User: I have a nanobody, 125 residues long, and a target it should bind: an MCM AAA-lid domain-containing protein from Tetrapoda, possibly just one domain of it.
Target sequence: MSATARKRKEELAQALKKLIQSKGKTPALKYQQLFEDLRAQSDSAITKDMFDEALHALADEDYLTVTGKTVRLL
Starting binder: QVQLQESGGGLVQAGGSLRLSCAASGRTRIIYAMGWFRQAPGKEREFVAAIDWDGSSTKYVDSVKGRFTISRDNSKNTVYLEMNSLKPEDTAVYYCGAAGIGAWDNPSPSSIFYWGQGTQVTVSS

This is the structural model for those sequences.
């Protein structure tokens, strides 16, 4: 993976984190709605693979968990 | 983060059966689906079967339909591949893989977050 691709993935994870934070104290969020919201605010096309990588990065930080199609903040 | 441990491979005669197991441990909080891929010598790793997080949906490559059954036991974080009516062309290293929800529609090796070490299945004629 190139340095540019790694930087873009890190930026997407941070953008997703900010999006989740903007939803206030909502304890459970829907995967599809988060995906659509992130895609709508981005200048670039966001694929589900890219979104999953961003979720995975945040889960590795213990920021969230995903059960089925529900995303929960930890 | 997540470790996948395969077991159950071995040598079997054509027409025989084997049951593979894949136990997941660690931080499994992002895993939506688990499944099996296989790689024969000189070939690319190919999809075999997958099962979703609660076991309600399964997918198979056409060449194994009716012969292989994927299942899961969520109390043990374990996925199984029951292989019946084995053929010499099923000979391969079988890898367990784990992925997020985005990969479910079209599972491919590039969409897998975690891989097991592989277990050899050899079917003799």
């Amino acid at each position: 993976m190139s340095a540019t691709a790694r930087k873009r993935k890190e930026e997407l994870a941070q953008a997703l984190k900010k999006l989740i934070q903007s939803k206030g104290k909502t304890p459970a969020l829907k995967y599809q709605q988060l995906f659509e919201d992130l895609r709508a605010q981005s200048d670039s096309a966001i694929t589900k693979d890219m979104f999953d990588e961003a979720l995975h990065a945040l889960a590795d930080e213990d920021y969230l968990t995903v059960t089925g199609k529900t995303v929960r903040l930890l | 983060q997540v470790q996948l441990q395969e077991s159950g491979g071995g040598l079997v005669q054509a027409g025989g059966s084997l049951r593979l197991s894949c136990a997941a441990s660690g931080r499994t909080r992002i895993i939506y689906a688990m499944g099996w891929f296989r790689q024969a010598p000189g070939k690319e790793r190919e999809f075999v079967a997958a099962i979703d997080w609660d076991g309600s949906s399964t997918k198979y490559v056409d060449s194994v339909k009716g012969r292989f059954t994927i299942s899961r036991d969520n109390s043990k974080n374990t996925v199984y591949l029951e292989m019946n009516s084995l053929k010499p062309e099923d000979t391969a290293v079988y890898y367990c893989g784990a992925a997020g929800i985005g990969a479910w529609d079209n599972p491919s090796p590039s969409s897998i977050f975690y891989w097991g070490q592989g277990t050899q299945v050899t079917v003799s004629s």
How does the starting design sit?

Reply: I number each chain sequentially from its first residue. Everything here, structures and outcomes alike, is computed; nothing has been measured in a lab.

In the model, the binder's first CDR loop runs along the target's strand at T65 to T67. There, binder R29 forms a salt bridge with target D62 and pairs backbone to backbone with V66, while R27 also reaches D62. I30 lies in a greasy patch made by L55, H56, A59 and V66, and Y32 sits over G68 and K69. From the second CDR, W53 covers T67 and G68. The third CDR reaches the target's helices: I101 touches Y31 and K69, the backbone of G102 hydrogen-bonds to D52, F113 rests on D52 and H56, and Y114 both stacks against H56 and hydrogen-bonds to it.

User: Start with the first CDR. Tell me what Y to H at position 32 does to predicted affinity for the target.

Reply: It is predicted to lower it, so the starting design remains the running best. Y32 covers target G68 and K69, and with H there the model finds no placement it trusts. A likely reason is that histidine's ring is smaller and more polar, so it covers less.

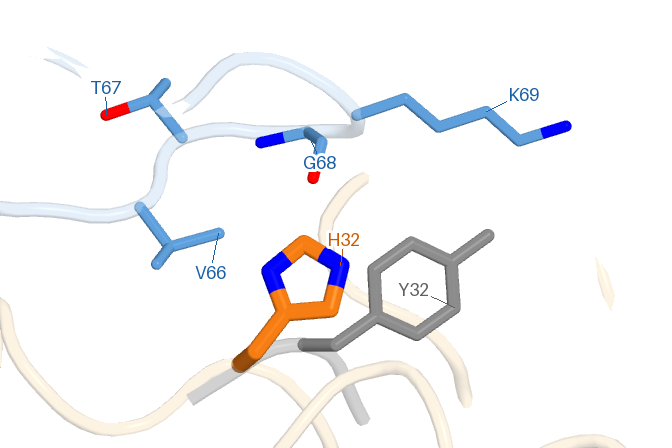
Y to H at position 32, with the old side chain in gray, the new one in orange and target residues V66, T67, G68 and K69 in blue. In every panel, a dashed line is a polar contact in that particular model; only those that persist from model to model count as bonds in the text.

User: If you have time, could you check for me whether I to V at position 30 gives the target a stronger predicted partner than the running best?

Reply: No, a weaker one by prediction, and the running best is unchanged. I30 fills the patch between target L55, H56, A59 and V66. Valine is also greasy but one carbon smaller, so it probably fills that patch less well. The variant's pose is not reliable enough to say which contacts survive.

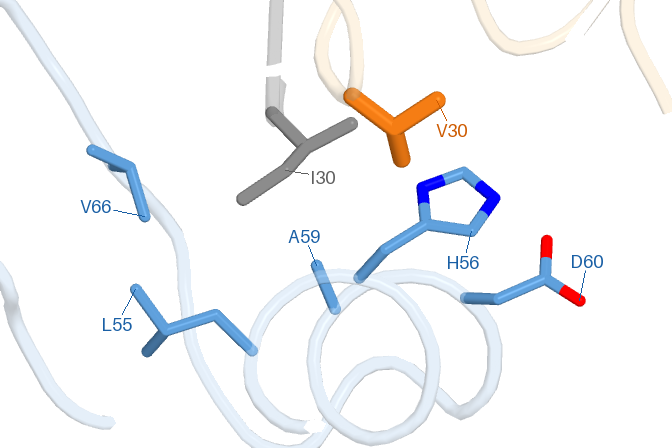
I to V at position 30, near target residues L55, H56, A59, D60 and V66.

User: Now the third CDR. Can you please tell me, is the F to Y variant at position 113 predicted to be better, worse, or the same as the running best for binding the target?

Reply: Worse, according to the prediction, so the step is not carried forward. F113 rests on target D52 and H56. Tyrosine keeps the ring and adds a hydroxyl, which may be poorly accommodated in a spot that a plain ring already fills. That is a guess, because the model gives no dependable pose for the variant.

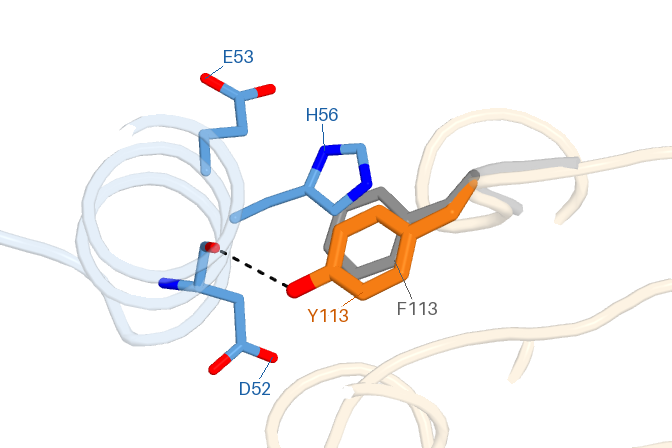
F to Y at position 113, near target residues D52, E53 and H56.

User: Say whether Y to R at position 114 raises predicted binding.

Reply: It doesn't; it is predicted to lower it, and the running best stays. Y114 stacks on target H56 and hydrogen-bonds to it. Arginine has no aromatic ring to lay against that histidine, which plausibly explains the loss, though its own placement remains uncertain.

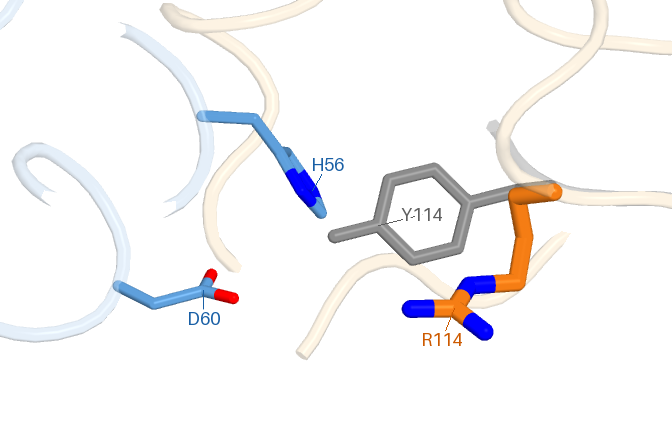
Y to R at position 114, with the variant laid onto the earlier design's pose, near target residues H56 and D60.

User: Over to the second CDR. Tell me what W to V at position 53 does to predicted affinity.

Reply: The prediction is that it lowers it, and the running best holds. W53 spreads a broad aromatic surface over target T67 and G68. Valine is far smaller and probably leaves much of that area uncovered. Again, the variant has no trustworthy pose.

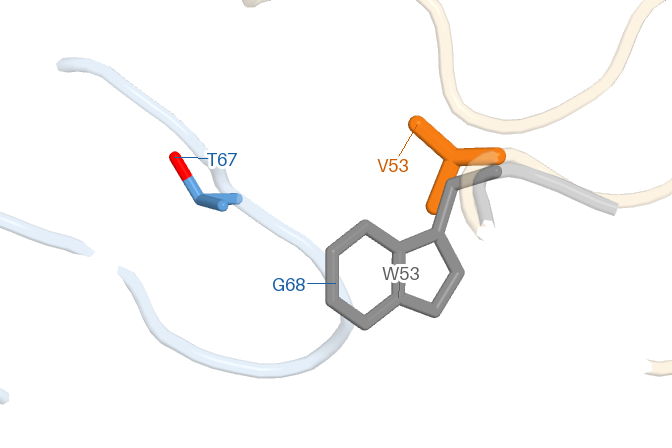
W to V at position 53, with the variant laid onto the earlier design's pose, near target residues T67 and G68.

User: Could you check whether R to K at position 27 gives the target a stronger predicted partner than the running best?

Reply: No, an equivalent one by prediction, so the running best keeps its arginine. R27 forms a salt bridge with target D62, and its side chain hydrogen-bonds to the backbone of D60. Lysine keeps the salt bridge and loses the hydrogen bond. The positive charge near D62 seems to be the part that counts here.

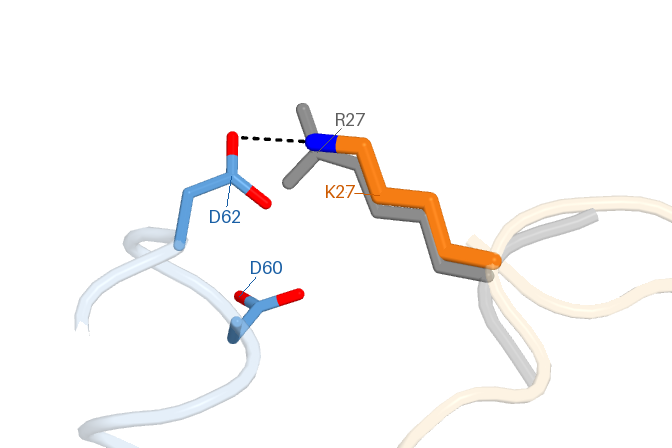
R to K at position 27, near target residues D60 and D62.

User: And the other arginine in that loop: is the R to Y variant at position 29 predicted to be better, worse, or the same as the running best?

Reply: Worse, in the model's ranking, and it is set aside. R29 forms a salt bridge with target D62, lies against T65, and makes backbone hydrogen bonds to T65 and V66. Tyrosine carries no positive charge to answer D62, which is the likeliest cost. The model is not confident where the new side chain goes.

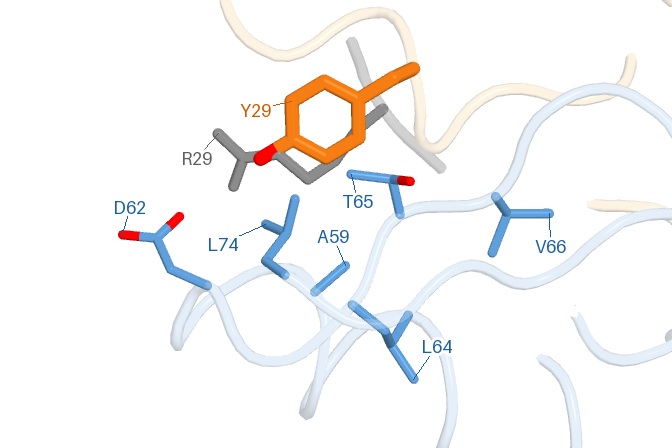
R to Y at position 29, near target residues A59, D62, L64, T65, V66 and L74.

User: Say whether A to F at position 99, at the start of the third CDR, raises predicted binding.

Reply: It does, by a large predicted margin, and this variant becomes the running best. Yet neither A99 nor F99 has a steady contact with the target, so the interface doesn't explain the gain. The bulky ring may help from inside the binder, perhaps by steadying the loop, but the contacts cannot confirm that.

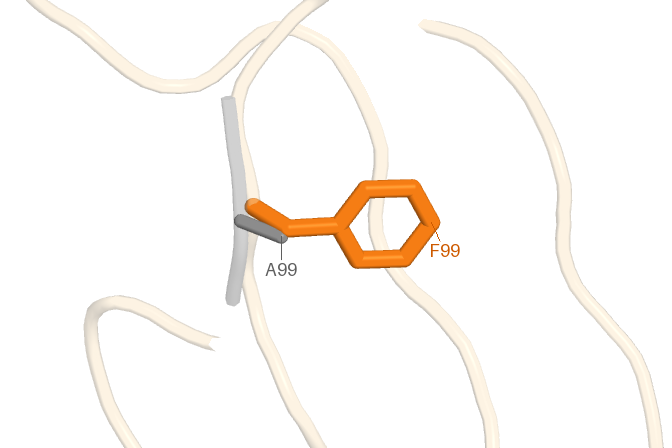
A to F at position 99, where no target residue is close enough to be drawn.

User: With F99 in place, tell me what Y to K at position 114 does to predicted affinity.

Reply: It is predicted to lower it greatly, so the running best stands. As with arginine at this position, lysine swaps the ring that stacks on target H56 for a flexible charged chain, and no reliable pose results. Loss of the aromatic ring is a reason that fits both replacements.

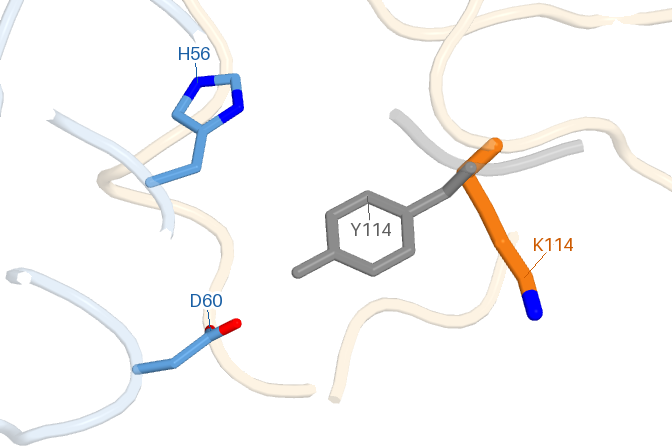
Y to K at position 114, near target residues H56 and D60.

User: Could you check whether G to Y at position 100 gives the target a stronger predicted partner than the running best?

Reply: No, a much weaker one by prediction, and G100 stays. This happens even though contact is gained: G100 only grazes target D52, while Y100 lies against D52, L55 and H56, and F113 now touches E53. In exchange, R29 loses its backbone hydrogen bond to T65, and I30 no longer meets L55. The large ring may be crowding its neighbours.

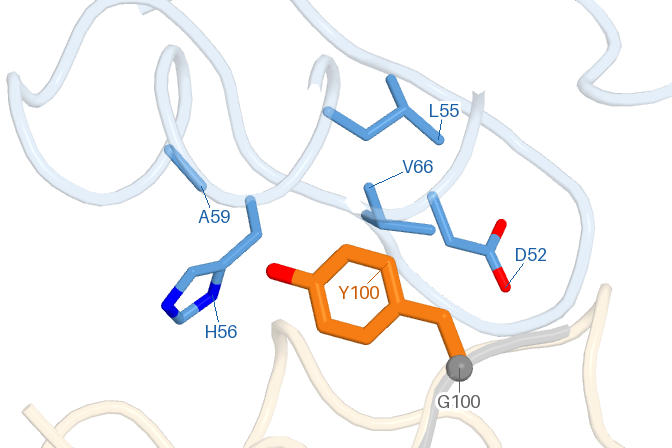
G to Y at position 100, near target residues D52, L55, H56, A59 and V66.

User: Is the I to P variant at position 101 predicted to be better, worse, or the same as the running best?

Reply: Better, on the prediction, and it becomes the running best. I101 and P101 touch the same two target residues, Y31 and K69. The one visible difference is elsewhere: binder R29 now also lies against target L74. That may contribute, but it is slim evidence.

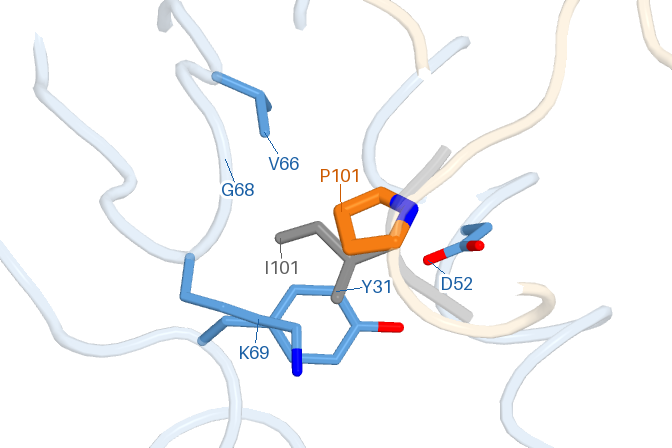
I to P at position 101, near target residues Y31, D52, V66, G68 and K69.

User: Say whether two replacements made together, I to L at position 31 and A to P at position 103, raise predicted binding.

Reply: They don't; predicted binding drops sharply, and the running best is kept. I31 pairs backbone to backbone with target V66 and covers T67, whereas L31 holds no steady contact. A103 merely skims D49 and D52, while P103 sits on Y31 and K48, with a backbone hydrogen bond to K48. R27 gains contacts with D60 and Y32 reaches V66, but R29 loses its backbone pairing with V66 and its contact with L74, and I30 comes away from V66. The weakened grip on the strand is a plausible cause, though the pair can't be split into separate effects.

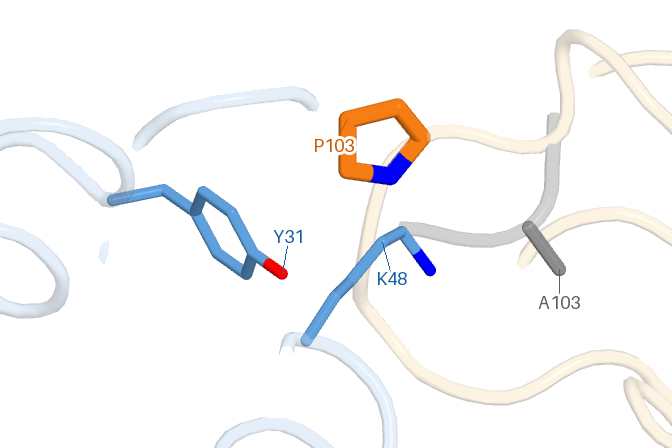
A to P at position 103, with the old binder laid onto the new pose, near target residues Y31 and K48.

User: Tell me what A to Y at position 33 does to predicted affinity.

Reply: It is predicted to leave it unchanged, so the running best keeps A33. The alanine has no steady contact with the target, and the tyrosine only brushes G68 and K69. Such a light touch probably adds little.

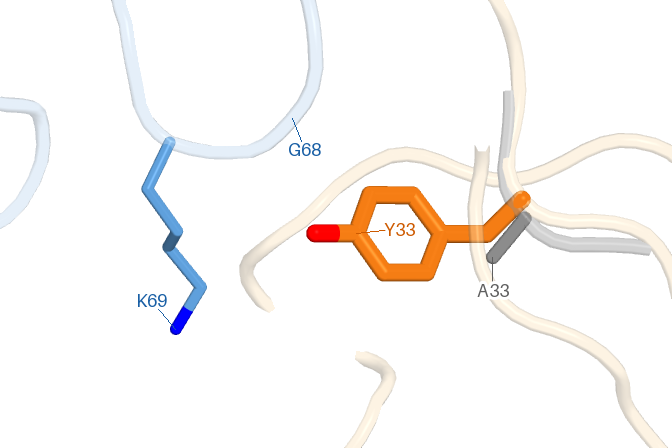
A to Y at position 33, near target residues G68 and K69.

User: Could you check whether P to H at position 101 gives the target a stronger predicted partner than the running best?

Reply: No, a far weaker one by prediction, and P101 remains. H101 still touches target Y31 and K69, so its own contacts don't explain the size of the drop. What disappears is R29's contact with L74, the same one that appeared when proline came in.

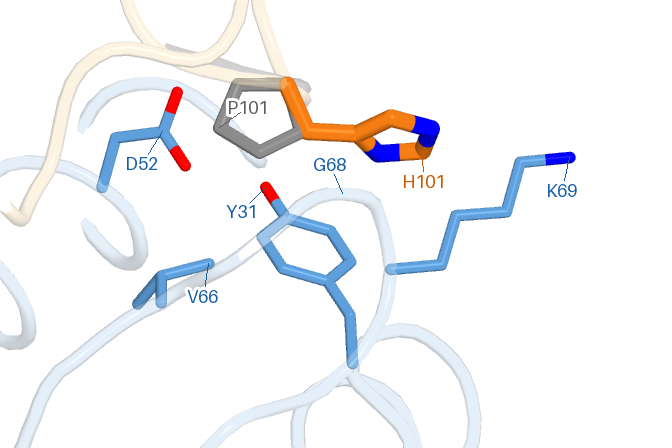
P to H at position 101, near target residues Y31, D52, V66, G68 and K69.

User: Back to position 32. Is the Y to F variant predicted to be better, worse, or the same as the running best?

Reply: Better, by prediction, and F32 is carried forward. In the current running best, Y32 stacks on target H56 and hydrogen-bonds to it. F32 gives up the hydrogen bond and keeps the stacking. A large, greasy ring seems to be what this position needs, which also fits the poor showing of the smaller, polar histidine.

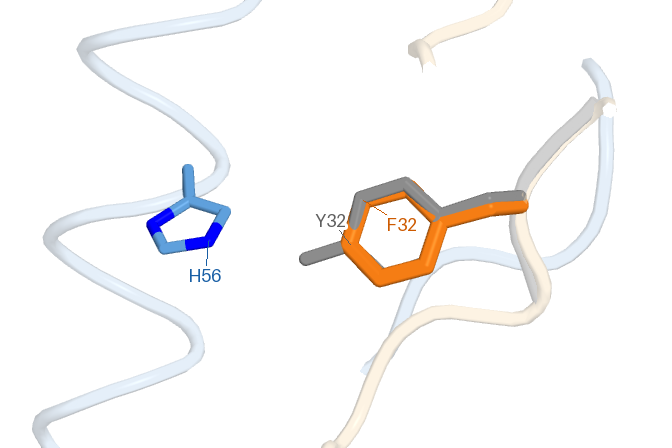
Y to F at position 32, near target residue H56.

User: Say whether I to V at position 31 together with P to T at position 101 raises predicted binding.

Reply: It does, and the double variant becomes the running best. V31 keeps everything I31 had: the backbone pairing with target V66 and the contact with T67. T101 stays against Y31 and G68, gives up K69, and gains a side-chain hydrogen bond to the backbone of G68. That new bond is an attractive explanation, but the two replacements came together, so neither can claim the gain.

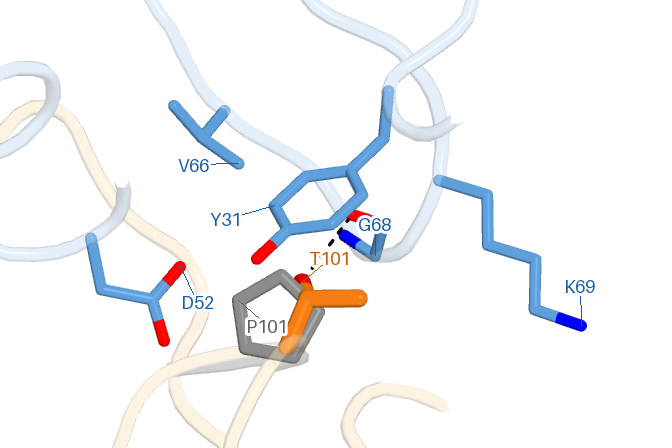
P to T at position 101, near target residues Y31, D52, V66, G68 and K69.

User: Tell me what R to Y at position 29 plus Y to Q at position 114 does to predicted affinity.

Reply: The pair is predicted to lower it greatly, so the running best is unchanged. It removes R29's charge beside target D62 and Y114's ring on H56, and neither new side chain is placed with confidence. R to Y at position 29 was already predicted to hurt by itself in the starting design. Q114 was never tried alone, so its share is unknown.

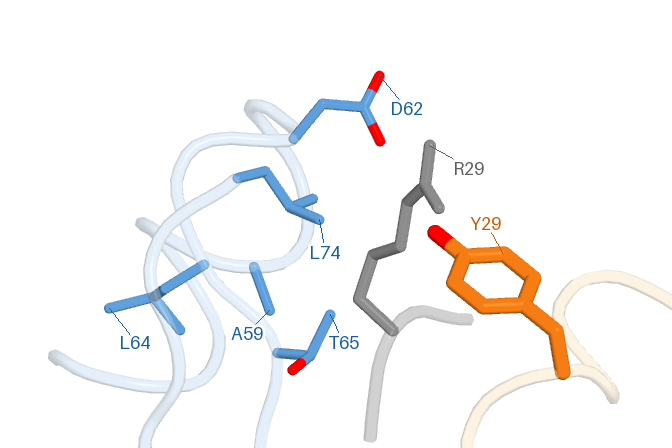
R to Y at position 29, with the variant laid onto the earlier design's pose, near target residues A59, D62, L64, T65 and L74.

User: Could you check whether G to L at position 100 gives the target a stronger predicted partner than the running best?

Reply: No, an equivalent one by prediction, and G100 stays. L100 gains contact with target D52 and V66, but V31 loses its contact with T67. The two changes may roughly cancel.

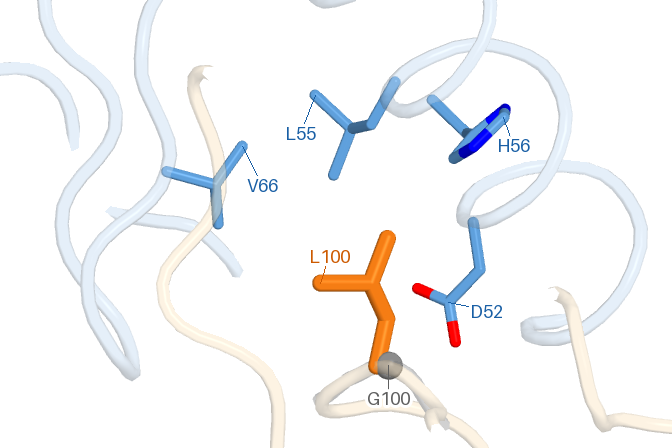
G to L at position 100, near target residues D52, L55, H56 and V66.

User: Is the G to Y variant at position 102 predicted to be better, worse, or the same as the running best?

Reply: Far worse, by prediction, and it is dropped. The backbone of G102 hydrogen-bonds to target Y31 and D52. Y102 gives up both bonds, though it lies against K48, D49 and D52 and hydrogen-bonds to D49. Around it, T101 loses its bond to G68, S111 its bond to D49, and F113 its contact with E53. The bulky side chain probably disturbs a close-fitting stretch of loop.

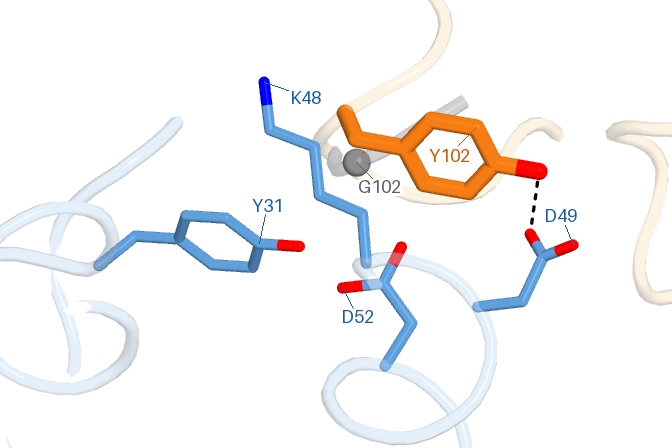
G to Y at position 102, near target residues Y31, K48, D49 and D52.

User: Which design is best overall, then?

Reply: The running best after the I31V and P101T step, which also carries A99F and Y32F. It is predicted to bind far more strongly than the starting design, and its modelled interface is confident.
Final design: QVQLQESGGGLVQAGGSLRLSCAASGRTRIVFAMGWFRQAPGKEREFVAAIDWDGSSTKYVDSVKGRFTISRDNSKNTVYLEMNSLKPEDTAVYYCGAFGTGAWDNPSPSSIFYWGQGTQVTVSS

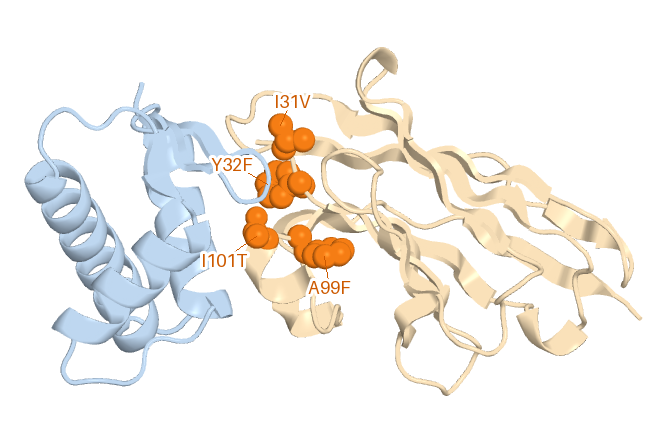
The whole final complex, with the target in pale blue, the binder in pale orange and the side chains that differ from the start as orange spheres.

User: So what does this target want from a binder?

Reply: The predictions favor positive charge facing target D62. R29 is the more sensitive position, since tyrosine there is predicted to hurt, while at position 27 lysine does as well as arginine. Beside them, I30 should keep its full greasy bulk against H56, A59 and V66. At position 31, valine appears in a winning pair and leucine in a losing one, so valine looks the safer choice, without proof.

Around H56, the predictions favor aromatic rings: F at 32, F at 113 and Y at 114. They disfavor histidine at 32, an added hydroxyl at 113, and lysine or arginine at 114. W53 should stay broad and aromatic over the G68 and K69 loop.

In the third CDR, G102 should stay small so its backbone can reach Y31 and D52. At position 100, glycine is enough: leucine adds nothing and tyrosine hurts. Position 101 favors proline over isoleucine, and threonine does better still, though only alongside V31; histidine is best avoided. Phenylalanine at 99 brings a large predicted gain without touching the target, a reminder that a useful replacement need not sit at the interface. Equally, extra contacts don't guarantee a better design: Y100 and Y102 both gain some and are still predicted to bind far worse.